The target is a DUF2690 domain-containing protein from Streptomyces, possibly just one domain of it. The binder is a 112-residue nanobody that sits on a short loop and the strands beside it.

Target: MRMISTAVATLALAASSLIPATHTTAPHTSAKAPLPTCKGLTCNGLTPEEGGCADNADTLDSRTLGSARVELRYKAACRAAWVRVHGPVGTVGTVANTANPQNTYETRIDRGSDAHSRMVNDMDLKAAACMTVPGAGTVCTDWK

Starting nanobody: EVQLVESGGGLVQAGGSLRLSCVASGITIKNNPMAWYRQPPGNERDWVATILGTATLYADSVKGRFTVSRDNAKNTLYLQMNSLEPEDTATYYCWDQKYDIWGQGTLVTVSS

Structure prediction before any mutation:
Amino acid sequence: MRMISTAVATLALAASSLIPATHTTAPHTSAKAPLPTCKGLTCNGLTPEEGGCADNADTLDSRTLGSARVELRYKAACRAAWVRVHGPVGTVGTVANTANPQNTYETRIDRGSDAHSRMVNDMDLKAAACMTVPGAGTVCTDWK
Amino acid sequence: EVQLVESGGGLVQAGGSLRLSCVASGITIKNNPMAWYRQPPGNERDWVATILGTATLYADSVKGRFTVSRDNAKNTLYLQMNSLEPEDTATYYCWDQKYDIWGQGTLVTVSS
């Protein structure tokens, strides 16, 4: 009868919170942390997914060129920004911040119709995003 | 052996124009993120303009007046500066982000 420890059972009663132990399947086992793993400077060069910044990010500014679109993406909990582009294969997106010296990252649509970049630090800084569409030109967001 | 060398600075009156060049040797600058910075006398170095492949970004203070461009065949980065103001007086530096190297700078003086 190894079960427990029922003597432990009184313990178990006190552990009426034993049931709470069964609640540990929640956040601690998540492969996708609900909180960011980086902030500001430590987000430089991570993907939004690597930094835990991708879910429910904001778009601070956007521009279109024909049917193509560039978005300046931002996660407040990470204090970090990146570029997302939608368009034909060959479309290039670029993000830069106002750090000194400046951080920049680039992405290209190699397949499908969208892509996004690694992040730049945006803690107490501004960022901007640009898009170049093959055969159509270049457009940039404002600094935000 | 690996160098960025700026040229084209000088004395110019307000409202004038200058074109700065940054010639690279020992590396190829094609498609590298590159930028121009400037250091006004007695002040910190400030960002001016960036080129990323073909995309360009400008500091608000120079947007519409300055144009950054690149000639890959000459391995040279340019800064065209128009409608110069006394506040543009600074030593101008070229920076290659891929290699993290700077030129030695070229002085621009804008007199009123």

All structures and binding outcomes here are computed, not measured. Numbering runs sequentially along each chain rather than by an antibody scheme.

Initially, binder Y37, W47, T50 and W95 gather around target loop residues P101 and Q102. Binder L52 and Q97 meet strand residue T104, while CDR2 also reaches target C130, T132 and W143. Each mutant is made from, and compared with, the parent: the best design so far.

## Mutant 1: W95L

Q: Is W95L predicted to let the binder engage the target more strongly?

A: No, less strongly. Binder W95, in CDR3, rests against target P101, and with leucine the binder cannot be placed reliably. Aromatic rings stack well on proline, so the loss probably reflects the missing flat surface.

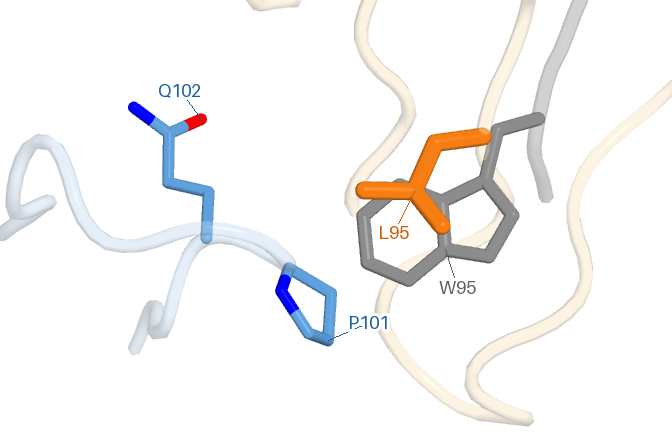
W95L near target P101 and Q102, with the old side chain gray, the new one orange and target residues blue. Only one of the repeated predictions is pictured each time, with dashes for its possible hydrogen bonds; the discussion ignores those that don't recur across predictions.

## Mutant 2: P33L and K98R

Q: Do P33L and K98R give the target a stronger partner than the parent?

A: No, a weaker one is predicted. Binder P33 in CDR1 only grazes target T104, and K98 in CDR3 has no steady contact. The mutant's placement is uncertain, and these sparse contacts do not explain the decline.

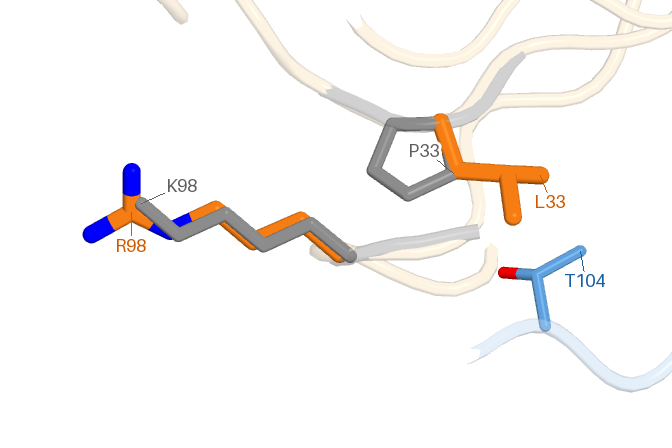
P33L and K98R overlaid on the parent's pose, with target T104.

## Mutant 3: N32D and G53T

Q: Would N32D and G53T be worth keeping?

A: Yes, predicted binding improves, and this becomes the parent. Binder position 32 in CDR1 makes no lasting contact either way. In CDR2, G53 had none either, but T53 hydrogen-bonds to target E106 through both backbone and side chain.

Binder L52 moves from target T104 to E106, while T54 and A55 release T132 and C130. A hydroxyl suits E106's carboxylate and may explain the gain, though neither mutation is tested alone.

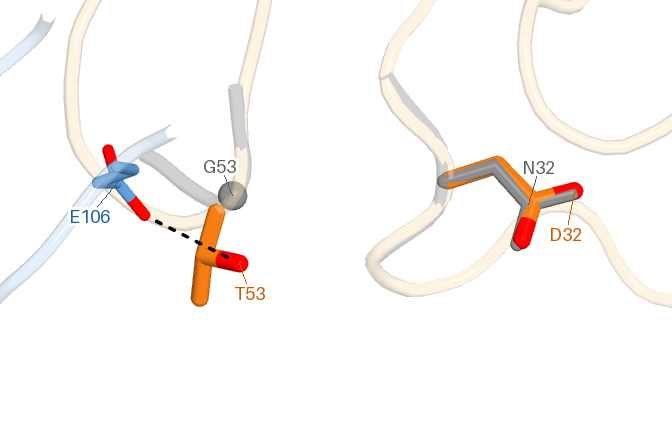
G53T and N32D with target E106, the old binder overlaid on the new pose.

## Mutant 4: T50Y and Q97N

Q: I can only afford mutants that improve binding. Does T50Y with Q97N qualify?

A: It doesn't; predicted binding drops sharply. Binder T50 in CDR2 hydrogen-bonds to target Q102, and Q97 in CDR3 to the backbone and side chain of T104. No dependable pose emerges for the mutant. Tyrosine may crowd the loop, or asparagine may fall short of the strand.

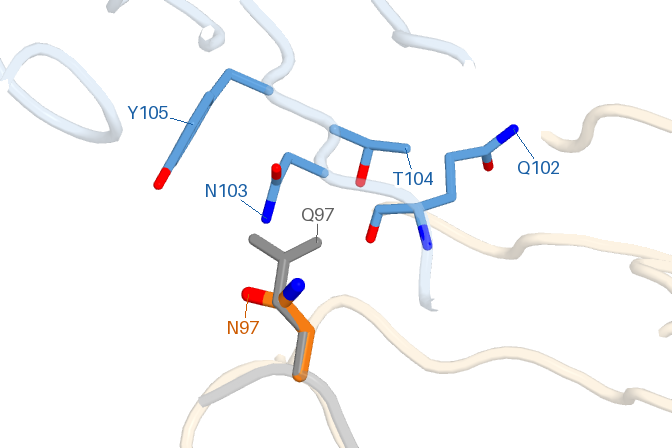
Q97N overlaid on the parent's pose, beside target Q102 to Y105.

## Mutant 5: T54I and Q97N

Q: Is binding diminished with T54I and Q97N?

A: Yes, greatly, in the prediction. Binder T54 in CDR2 leans on target V92 and bonds to E106 through its backbone. Isoleucine adds nonpolar bulk, but with no reliable pose and Q97's bonds also at stake, its own effect is unclear.

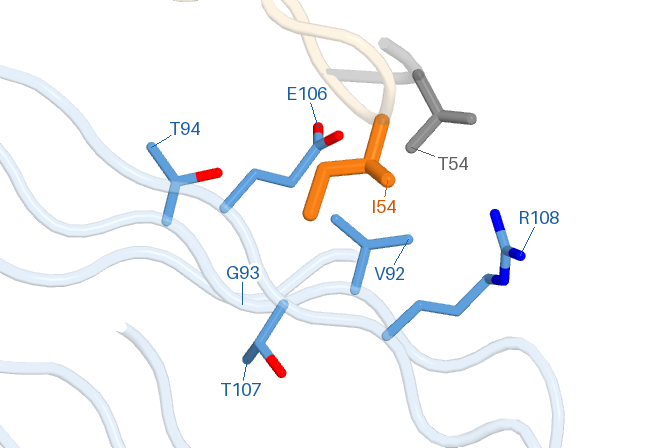
T54I overlaid on the parent's pose, near target V92, T94 and E106.

## Mutant 6: T54P and A55D

Q: Will T54P and A55D let the binder engage more strongly?

A: No, far weaker engagement is expected. Binder A55, also in CDR2, brushes target T94 and E106, so aspartate could face charge repulsion. Proline removes the backbone NH that T54 probably offers E106. Either could explain why the mutant finds no convincing fit.

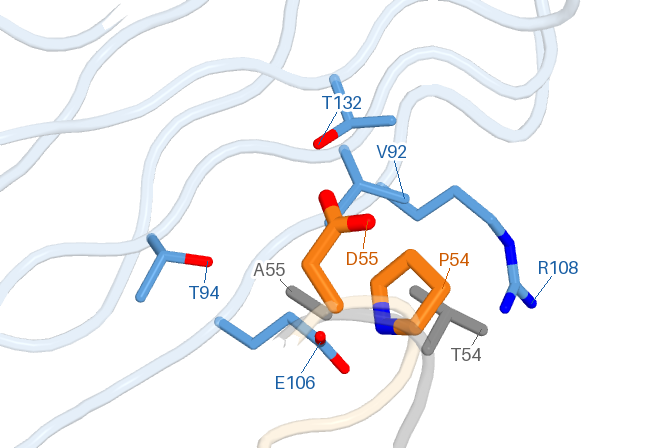
A55D and T54P overlaid on the parent's pose, near target V92, T94 and E106.

## Mutant 7: Q97N

Q: Does Q97N alone give the target a stronger partner?

A: No, a much weaker one is predicted. Asparagine keeps the amide but is one carbon shorter, and that is enough to leave the pose uncertain. Binder Q97 apparently needs its full reach to bond with target T104. This could account for mutants 4 and 5, without clearing their other mutations.

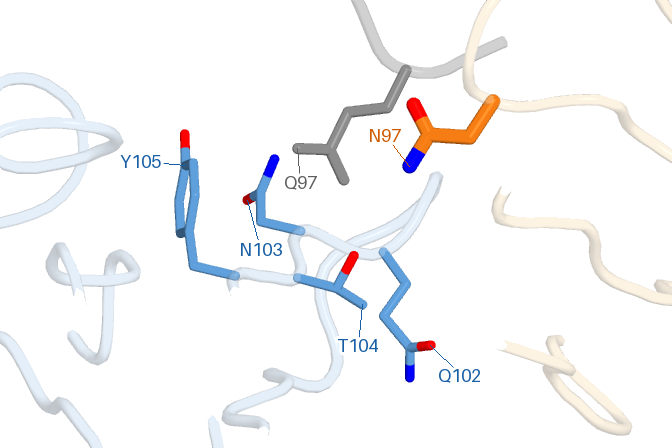
Q97N beside target Q102, N103, T104 and Y105.

## Mutant 8: K98R

Q: Would K98R by itself be worth keeping?

A: Yes, modelled binding improves, and it joins N32D and G53T in the parent. Neither lysine nor arginine touches the target steadily, so direct contacts do not explain the gain. The pose shifts: binder L52 returns from target E106 to T104, and T54 rests against and hydrogen-bonds to T132. This casts suspicion on P33L in mutant 2, although the parent differed.

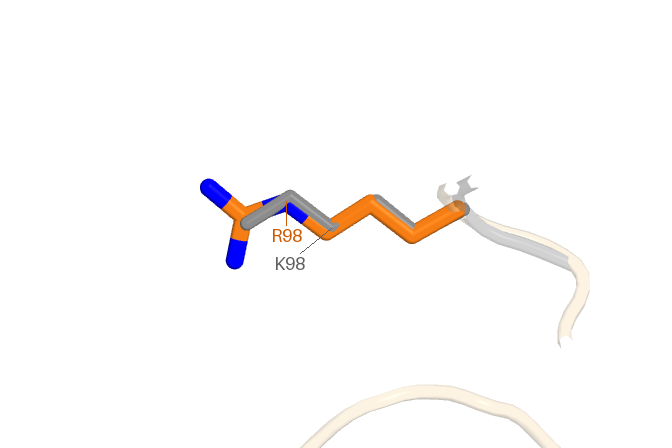
K98R, the old binder overlaid on the new pose, with no target residue close enough to draw.

## Mutant 9: A55K and A59P

Q: My budget covers only improvements. Do A55K and A59P qualify?

A: They don't; computed binding falls steeply. In CDR2, A55 now lightly touches target T132 and T138, while A59 has no stable contact. The mutant cannot be positioned with confidence. Lysine may be too long, or proline may distort the binder's backbone.

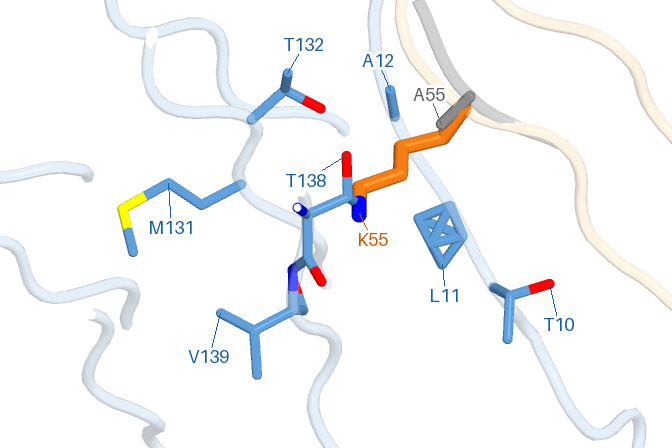
A55K overlaid on the parent's pose, near target T132 and T138.

## Mutant 10: T50R and L52R

Q: Do T50R and L52R diminish binding?

A: Yes, a severe loss is predicted. Binder T50 bonds to target Q102, and L52 lies against T94 and T104. Two long, charged side chains probably fit poorly in these close CDR2 contacts, but no trustworthy pose results and their effects cannot be separated.

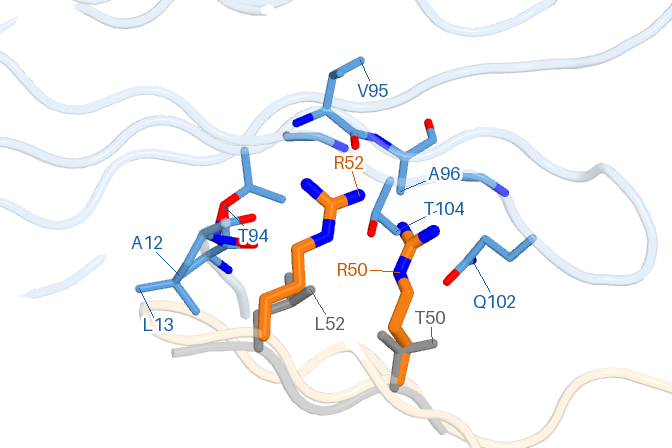
L52R and T50R overlaid on the parent's pose, near target T94, Q102 and T104.

## Mutant 11: T54H and Q97N

Q: Will T54H with Q97N strengthen the binder's hold?

A: No, the modelled hold is far weaker. The mutations replace the binder side chains that bond to target T132 and T104, and no clear pose remains. Q97N was already damaging alone, so this says little about histidine.

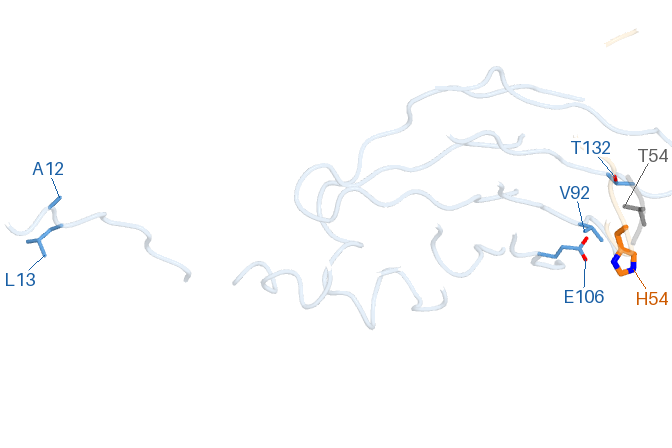
T54H near target V92, E106 and T132.

## Mutant 12: T53Q and Q97N

Q: Could you check whether T53Q and Q97N make a stronger partner?

A: The prediction is a weaker one. Binder position 53 only skims target E106 with either side chain. The pose shifts, and N97 loses the bonds and packing with target T104, merely grazing Q102. Binder T54 also loses its bond to T132. This supports the idea that asparagine is too short.

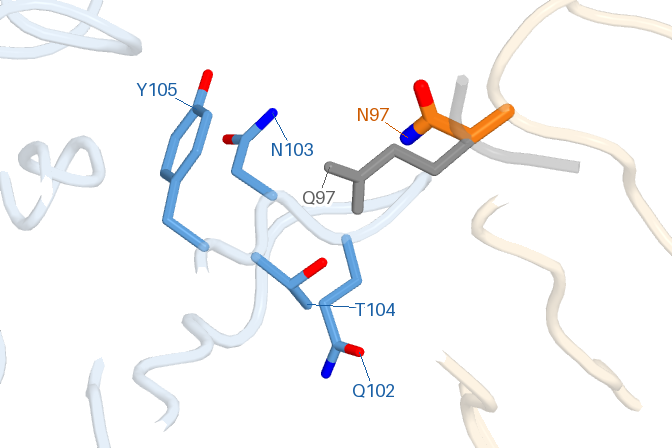
Q97N with target Q102 to Y105.

## Mutant 13: Q97N

Q: Would Q97N alone be worth adopting now that the parent carries K98R?

A: No, predicted binding declines sharply. Binder Q97 both bonds to and nestles against target T104, and shortening it again leaves the placement unresolved. The preference for glutamine holds in both parents.

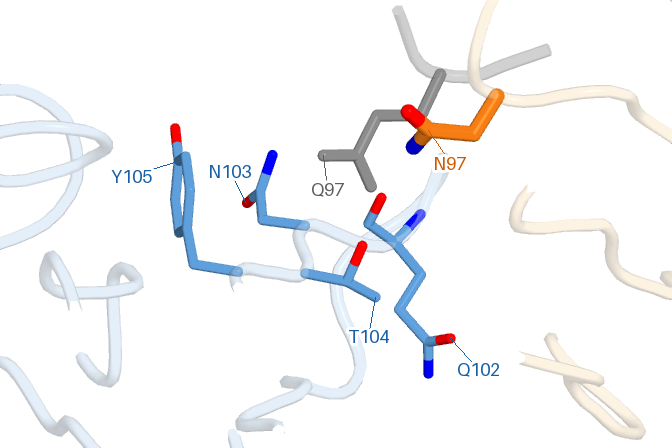
Q97N alongside target T104 and its neighbors.

## Mutant 14: L52N and T54M

Q: If I pay only for better binding, do L52N and T54M qualify?

A: They don't; expected binding is far lower. Asparagine replaces the binder's nonpolar surface against target T94 and T104, and methionine lacks the hydroxyl for bonding to T132. Either loss may matter, but the mutant's pose is too uncertain to tell.

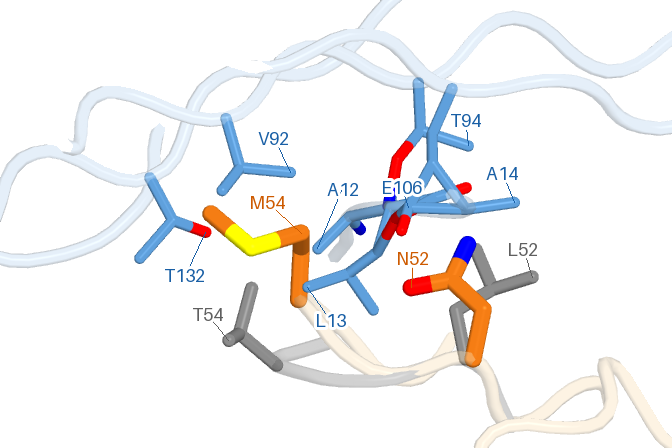
T54M and L52N overlaid on the parent's pose, near target T94, E106 and T132.

## Mutant 15: T50I and L57E

Q: Is binding diminished with T50I and L57E?

A: Yes, heavily, by computation. Isoleucine cannot reproduce binder T50's hydrogen bond to target Q102. L57 in CDR2 lightly contacts target A96 and C130, nonpolar neighbors that may disfavor glutamate. No reliable pose emerges, and either mutation could be responsible.

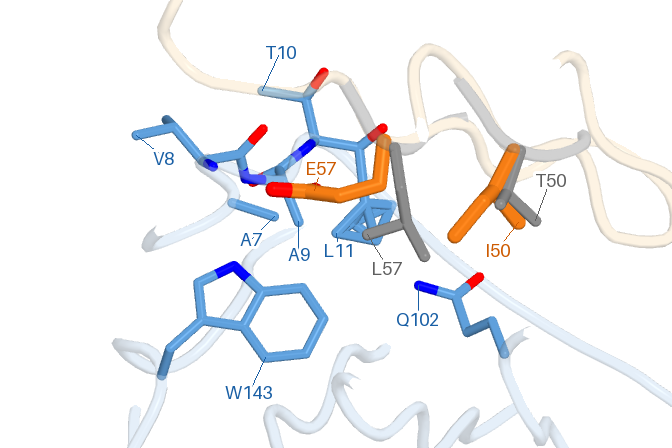
L57E and T50I overlaid on the parent's pose, near target Q102 and W143.

## Mutant 16: A55S and D100E

Q: Are A55S and D100E predicted to let the binder engage more strongly?

A: Yes, far more strongly, and both are kept. Where binder A55 only brushed target T132 and T138, S55 hydrogen-bonds to E106 through backbone and side chain. In the shifted pose, T54 does likewise and L52 also presses against E106. Binder framework residues give up contacts: R45 with target N100, and W47 with Q102 and W143.

Surrounding the carboxylate with donors plausibly drives the gain. Binder position 100 in CDR3 has no steady contact before or after, but D100E may contribute indirectly.

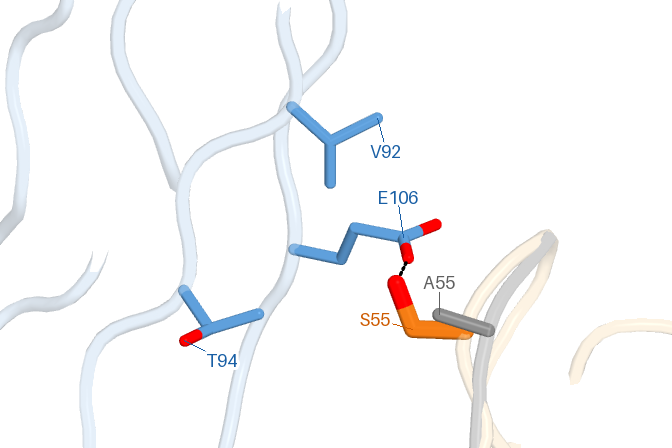
A55S near target V92, T94 and E106, the old binder overlaid on the new pose.

## What the target wants

The best design carries N32D, G53T, A55S, K98R and D100E. It is predicted to bind far better than the start, with a confidently modelled interface.

Final nanobody: EVQLVESGGGLVQAGGSLRLSCVASGITIKNDPMAWYRQPPGNERDWVATILTTSTLYADSVKGRFTVSRDNAKNTLYLQMNSLEPEDTATYYCWDQRYEIWGQGTLVTVSS

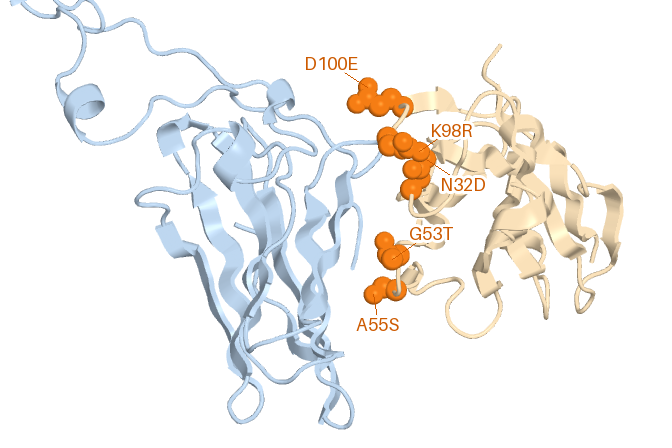
The final complex, with the target pale blue, the binder pale orange and side chains that differ from the start as orange spheres.

The predictions favor three features. First, aromatic binder residues Y37, W95 and W102 surround target P101, with Y37 also bonding to the backbone of Q102. Second, binder Q97 provides an amide long enough to reach the strand, where it lies against N103 and bonds to Y105 and the backbone of T104. Third, the small hydroxyl-bearing residues T54 and S55 bond to target E106, while nonpolar L52 covers T104 and E106. Arginine at binder position 98 also helps, for no evident contact reason.

The predictions argue most directly against shortening Q97 or replacing W95 with leucine. Pairs that place bulkier residues at binder 50 or 54, polar ones at 52, charges at 55 or 57, or prolines in CDR2 also fare badly, though those warnings are less certain because none of these mutations is tested alone.